Client: What surface does this binder cover? It is a 64-residue minibinder against a barstar domain-containing protein from Alcaligenaceae.

Target: MTRSGLSPLQKQLQRGGVLDSSAHAPDALADAAREQGLAFFSADCDRARSRSAAMRAIAKAVDFPEFFGGSFDALYDCLCDTVLDQKGGVVLWLEKLHSGDPALKDDAKRIETVCGDVADFAKENGRVFAFAISHAGRHPDPVPGEAQSWSATGGD

Starting binder: SEEEKAAIKEEIKKLKAIANSLRKKIHELESKGEMSEEDKKLYVKYWEQLKDTKQQVIELLKLL

This is the structural model for those sequences.
């Protein structure tokens, strides 16, 4: 038995910050988070075509207050609150954020920066914030009829 | 004691309600197309008050 008792992934989670989404499956991150008493959240960003939609996907997944306005300052504030509400901290997976779409490229970079700042905040307060972004390319043109309201399931 | 922890949790709840009120005010200012100089001063003030309120929550959490 090792004195650390932590796998390489568990040690990486305890450091916090950005995780390589190509190196980890979200289910594996969820299992590792549970083993360490960390909350795991997965935001399905695949259908988000705007900053507002990406912010709502994150807000829904993490359960931000209704008055969440979707600014980057508000994202930082609410994620920091989420970290403080979880005794060990948080692991956040952003699924299929379309960083390769010109409509979202700059917003995706700012979301990543905010998450990095939240990780610094968490560390300063003895907690973990780790995150991974599954990046996606340009959105295809909308297909007629696909805009059906079935968002309760979160899709893909 | 359990009574002391319950009192701390109630104080945290009050502070979170204050924080949420401040977040609502900030959101209202952010919804404007153009902020006046007075609005900009209120915006900075509300963020400062929110930071102070959150710091009080952080300090109380250390007692639990």
């Amino acid at each position: 038995m090792t004195r650390s008792g932590l796998s390489p992934l568990q040690k990486q989670l305890q450091r916090g910050g950005v995780l390589d989404s190509s190196a980890h499956a979200p289910d594996a991150l969820a299992d590792a988070a549970r083993e360490q008493g960390l909350a795991f959240f997965s935001a399905d960003c695949d259908r988000a075509r705007s900053r507002s939609a990406a912010m709502r996907a994150i807000a829904k997944a993490v359960d931000f207050p209704e008055f969440f306005g979707g600014s980057f300052d508000a994202l930082y504030d609410c994620l920091c609150d989420t970290v403080l509400d979880q005794k060990g901290g948080v692991v956040l997976w952003l699924e299929k954020l379309h960083s390769g779409d010109p409509a979202l490229k700059d917003d995706a970079k700012r979301i990543e920066t905010v998450c990095g700042d939240v990780a610094d905040f968490a560390k300063e307060n003895g907690r973990v914030f780790a995150f991974a972004i599954s990046h996606a390319g340009r959105h295809p043109d909308p297909v007629p009829g696909e805009a059906q309201s079935w968002s309760a399931t979160g899709g893909d | 004691s359990e009574e002391e922890k319950a009192a701390i949790k109630e104080e945290i709840k009050k502070l979170k309600a204050i924080a949420n009120s401040l977040r609502k005010k900030i959101h209202e200012l952010e919804s404007k197309g153009e902020m006046s100089e007075e609005d900009k001063k209120l915006y900075v003030k509300y963020w400062e008050q929110l930071k102070d309120t959150k710091q009080q929550v952080i300090e109380l959490l250390k007692l639990l």

Consultant: An aspartate-rich helical stretch, flanked by a loop carrying Phe67 and a hydrophobic patch around Leu84 and Phe121. Residues numbered above 64 are the target's; the rest are the binder's. All structures and outcomes here are predicted, not measured.

Client: With Ala19Gln, does the binder hold on any differently?

Consultant: Yes, it is predicted to hold far better, and becomes the reference. In the first helix, Ala19 made no steady contact, whereas glutamine grazes target Asp81. Arg23 and Asn20 stop packing on Phe67, while Arg23 gains Pro65, Leu50 gains Asp77 and Lys54 gains Phe121. That resettling may matter more than glutamine's own contact.

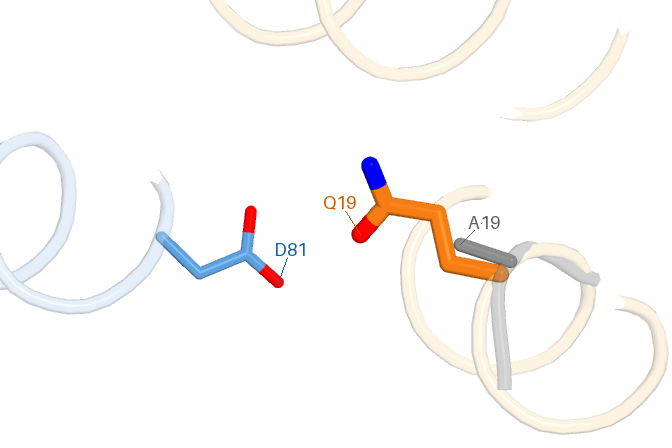
Ala19Gln near target Asp81, with the old side chain gray, the new one orange and target residues blue. Dashes in these pictures mark polar contacts in a single prediction; the text counts only contacts that most of the models share.

Client: Is Asn20Gln/Arg23Pro/His27Gln/Leu50Val tighter or looser than the reference?

Consultant: Far looser in the prediction, with no reliable pose. Arg23 formed salt bridges with target Asp77 and Asp81. Proline removes that charge and tends to break helices, though the other substitutions may share the blame.

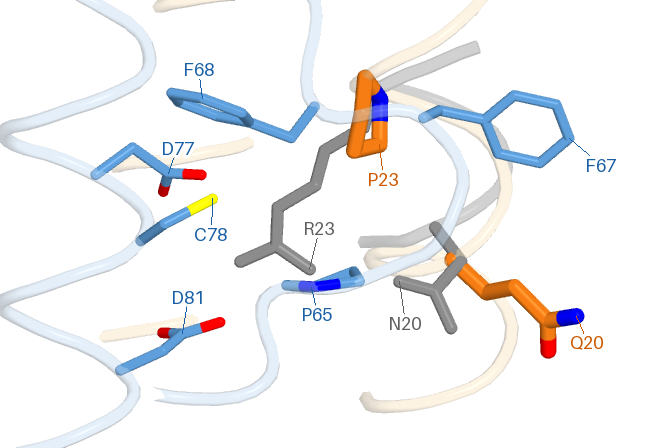
Arg23Pro and Asn20Gln laid onto the earlier pose, near target Phe67, Asp77 and Asp81.

Client: Does Leu61Lys hurt or help?

Consultant: It hurts predicted binding. Leu61, in the second helix, packed against target Leu84. Lysine hydrogen-bonds to that residue's backbone and pairs with Asp85, while Ile58 loses Asn125. Hydrophobic packing seems worth more here.

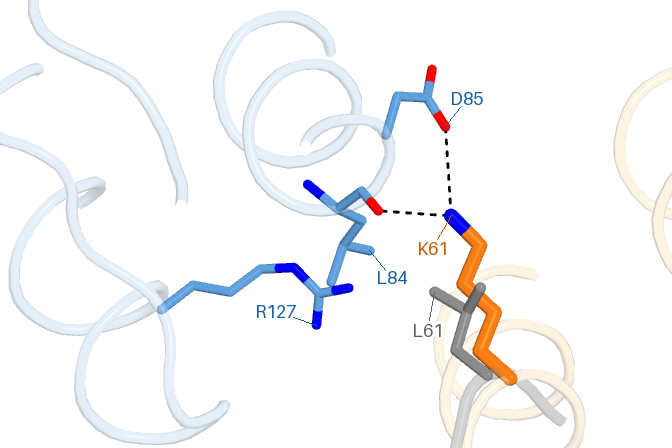
Leu61Lys beside target Leu84, Asp85 and Arg127.

Client: What does Glu30Gln do to affinity?

Consultant: It leaves computed affinity about the same, so the reference stays. Glutamate hydrogen-bonded to target Ser71; glutamine only brushes Ser71 and Gly69. The charge appears dispensable.

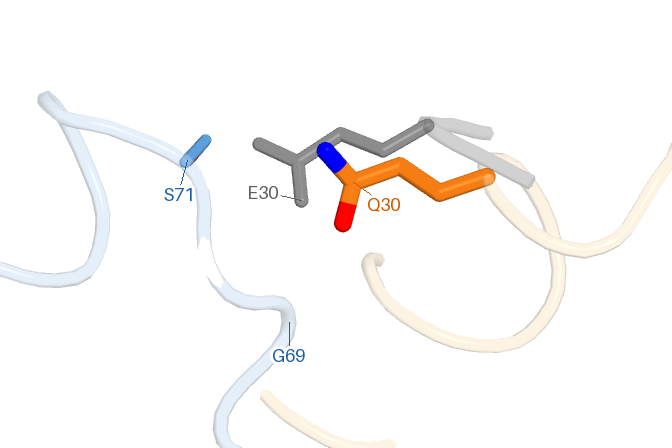
Glu30Gln beside target Gly69 and Ser71.

Client: Is the Lys16Arg/Lys24Met mutant worse than the reference?

Consultant: Yes, it is predicted to be far worse, and its placement is uncertain. Lys16 paired with target Asp85, and Lys24 lay against Phe67. Arginine keeps the charge and methionine drops it, but their effects cannot be separated.

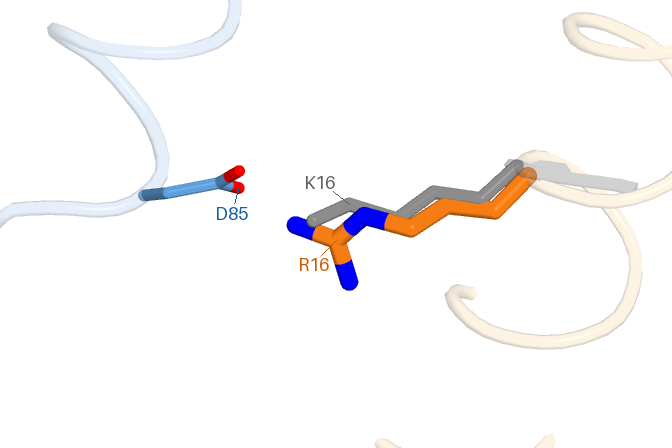
Lys16Arg laid onto the earlier pose, near target Asp85.

Client: Would Lys24Glu be worth keeping?

Consultant: No, expected binding declines sharply. The contact with target Phe67 disappears and the binder sits differently. Another negative charge plausibly suits this acidic surface poorly.

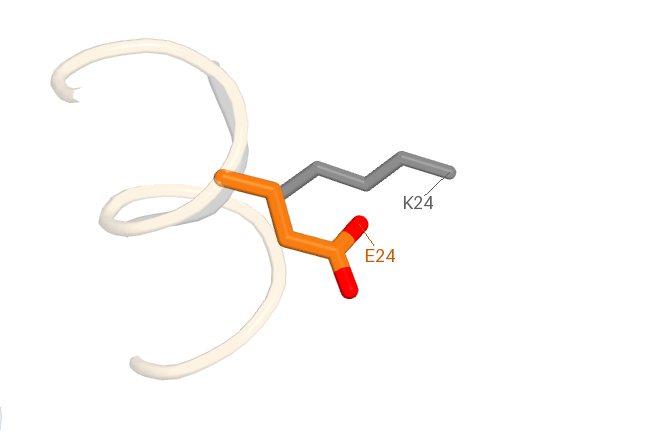
Lys24Glu, with the old binder laid onto the new pose.

Client: Does Lys24Leu change the binder's hold?

Consultant: Yes, it loses hold in the prediction, though less than with glutamate. Again the pose shifts and position 24 leaves target Phe67. Hydrophobicity alone seems insufficient; lysine's reach and positive charge may both count.

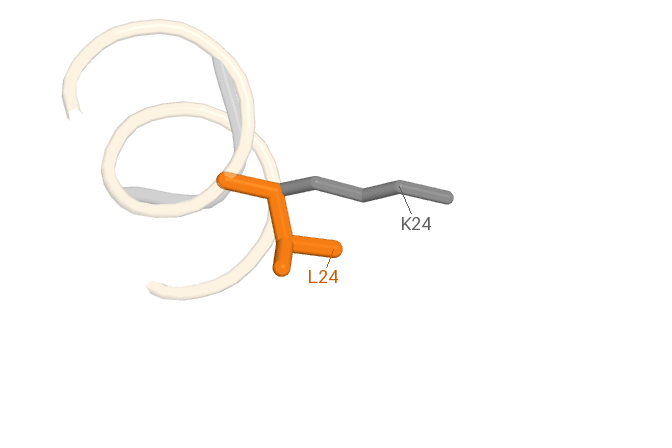
Lys24Leu, with the old binder laid onto the new pose.

Client: Is Arg23Met tighter or looser?

Consultant: Far looser, as modelled, with no dependable pose. Methionine is long but cannot replace arginine's salt bridges to target Asp77 and Asp81. Being a lone substitution, it points to a need for positive charge here.

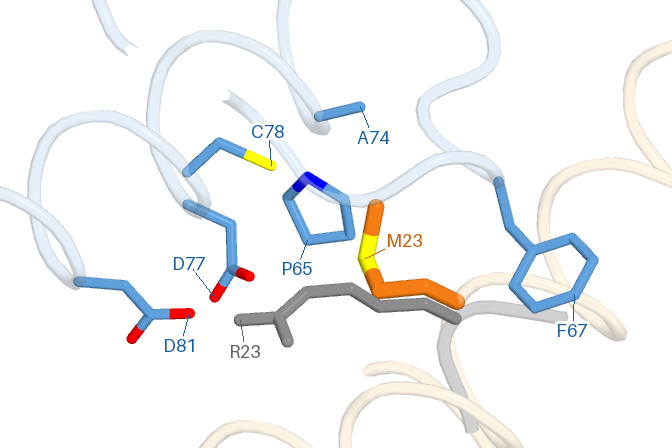
Arg23Met near target Pro65, Asp77 and Asp81.

Client: Does Lys16Ala/Gln19Tyr/Arg23Tyr/Leu50His hurt or help?

Consultant: It hurts predicted binding badly, leaving the pose unresolved. The charges facing target Asp77, Asp81 and Asp85 at positions 16 and 23 go, and bulky rings arrive. Losing Arg23 could be enough, but nothing is isolated.

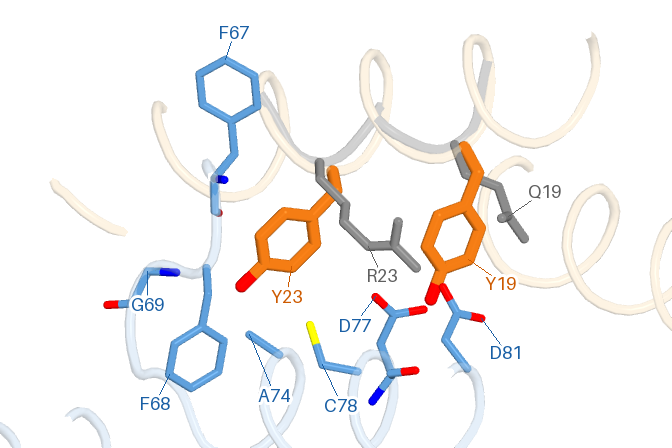
Arg23Tyr and Gln19Tyr laid onto the earlier pose, near target Phe67, Asp77 and Asp81.

Client: What does Gln19Asn/Arg23Lys do to affinity?

Consultant: It reduces computed affinity. Lysine still pairs with target Asp77 and Asp81 but packs on Phe67 instead of Pro65, and asparagine only skims those aspartates. Lys54 also loses its hydrogen bond to the Asp77 backbone. Geometry seems to matter alongside charge, though either substitution could be responsible.

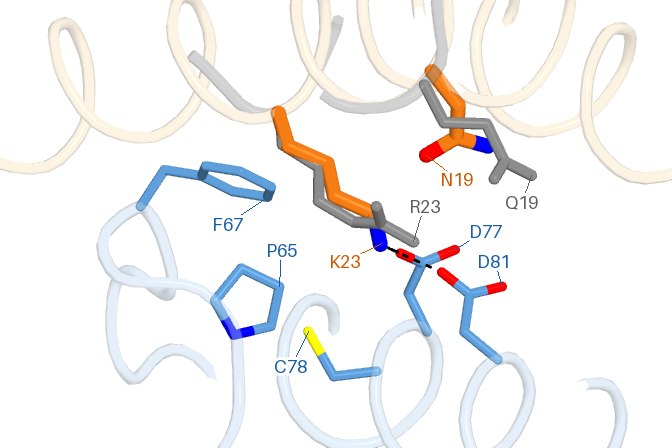
Arg23Lys and Gln19Asn near target Pro65, Phe67, Asp77 and Asp81.

Client: Is Lys13Glu/His27Leu worse than the reference?

Consultant: No, it is predicted to be better, and becomes the new reference. His27 only grazed target Phe67 and Gly69, while leucine packs against the Phe67 ring, a natural hydrophobic pairing. Position 13 has no steady contact either way, so leucine is the likelier cause, though unproven.

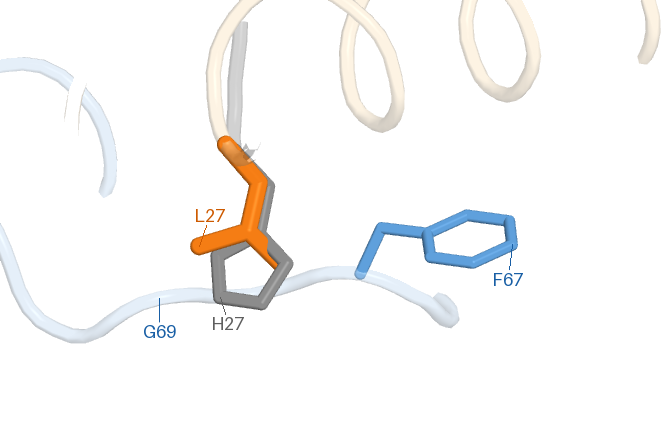
His27Leu beside target Phe67 and Gly69.

Client: Would Asn20Asp/Arg23Tyr/Leu27Phe/Lys54Glu be worth keeping?

Consultant: No, modelled binding falls steeply and no trustworthy pose emerges. Lys54 paired with target Asp77 and Asp81 and packed on Cys80, Leu84 and Phe121. Reversing its charge, removing Arg23 and adding an aspartate probably make this face repel the target.

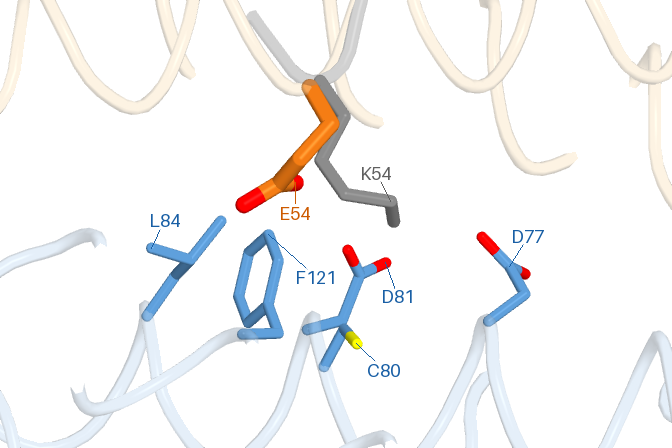
Lys54Glu laid onto the earlier pose, near target Asp77, Asp81, Leu84 and Phe121.

Client: With Ser21Glu/Leu27Val/Ser31Ala/Lys54Arg, does the hold change?

Consultant: Yes, it is predicted to hold better, and this mutant takes over as the reference. Valine still packs on target Phe67. Arg54 keeps the Asp77 salt bridge and the hydrophobic packing, but loses Asp81 and the backbone hydrogen bond. Positions 21 and 31 make no steady contact, so the contacts do not explain the gain.

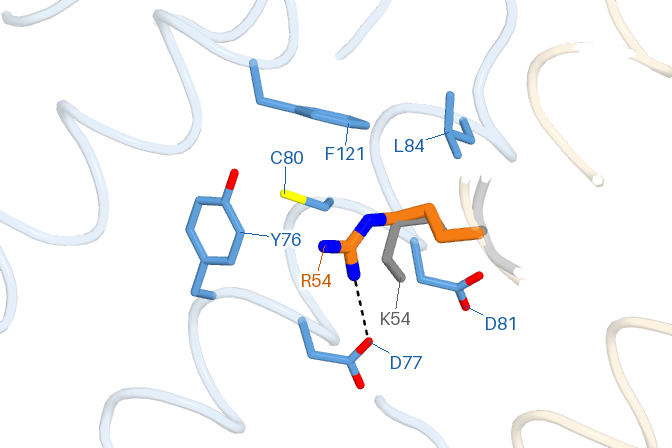
Lys54Arg among target Asp77, Cys80, Asp81, Leu84 and Phe121.

Client: Is Val44Ala tighter or looser?

Consultant: Neither; expected affinity roughly matches the reference, which stays. Neither side chain at this second-helix position steadily touches the target.

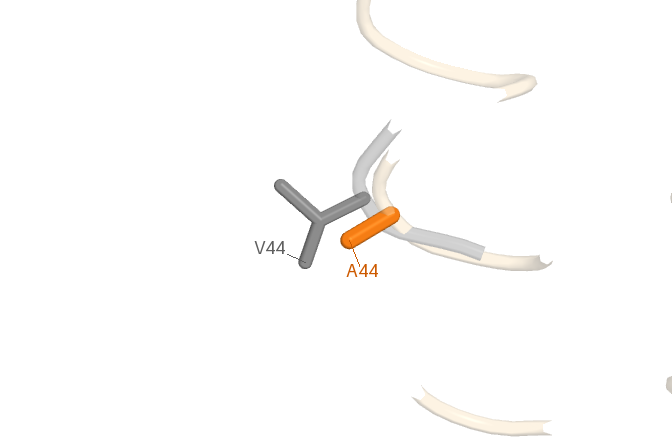
Val44Ala, with no target residue close enough to draw.

Client: Does Glu30Asn hurt or help?

Consultant: It hurts predicted binding greatly. Glutamate by now only brushes target Gly69 and Ser71, and asparagine loses even that. Since glutamine was tolerated earlier, length or asparagine's poorer fit in helices may matter; such light contacts hardly explain so large a drop.

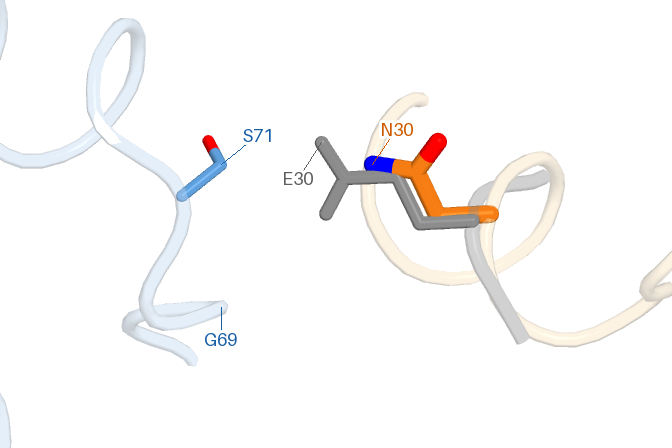
Glu30Asn near target Gly69 and Ser71.

Client: What does Lys16Gly/Glu30Ala do to affinity?

Consultant: It greatly reduces computed affinity, and the pose becomes uncertain. Glycine gives up the salt bridge to target Asp85 and may loosen the helix, while alanine is probably too short to reach Ser71. Either could contribute.

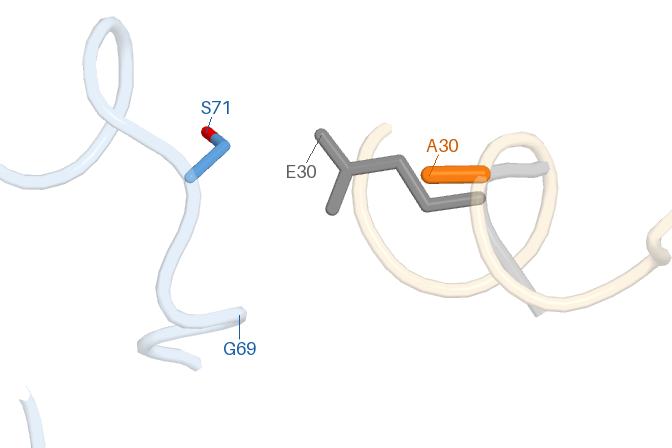
Glu30Ala laid onto the earlier pose, near target Gly69 and Ser71.

Client: Is Arg23Lys/Lys24Arg/Glu30Leu/Ile58Val worse than the reference?

Consultant: Yes, far worse in the prediction, without a credible pose. The positive charges survive, but the side chains facing target Asp77, Phe67 and Ser71 change shape, and valine shortens the one resting on Leu84, Phe121 and Asn125. No single culprit can be named.

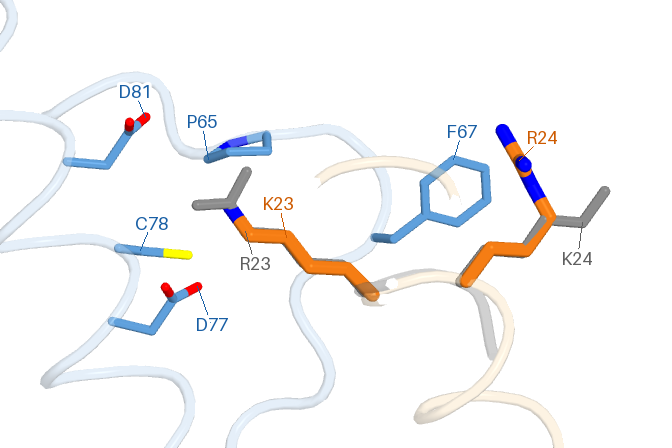
Arg23Lys and Lys24Arg laid onto the earlier pose, near target Pro65, Phe67 and Asp77.

Client: Which design is best overall?

Consultant: The one carrying Lys13Glu/Ala19Gln/Ser21Glu/His27Val/Ser31Ala/Lys54Arg. It is predicted to bind far better than the start, with a confidently modelled interface.

Final binder: SEEEKAAIKEEIEKLKAIQNELRKKIVELEAKGEMSEEDKKLYVKYWEQLKDTRQQVIELLKLL

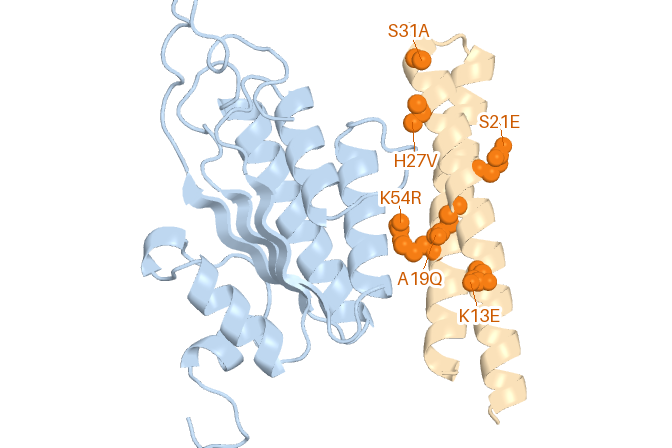
The final complex, with the target pale blue, the binder pale orange and side chains that differ from the start as orange spheres.

Client: So what does this target want from a binder?

Consultant: The predictions favor positive charges facing its aspartates, with hydrophobic packing on either side. Arg23 and Arg54 pair with target Asp77, and Lys16 with Asp85, although position 16 is never changed alone. Lys24 and a leucine or valine at 27 cover Phe67. On the second helix, Trp47 and Leu50 lie against Asp77, while Ile58 and Leu61 meet the Leu84 patch. Glutamine is favored at 19, and glutamate or glutamine at 30.

The predictions argue against losing the charge at 23 or 24, putting lysine at 61 or asparagine at 30, and probably against acids directly facing the aspartates. Even substitutions that preserve charge deserve caution, because shape appears to matter too.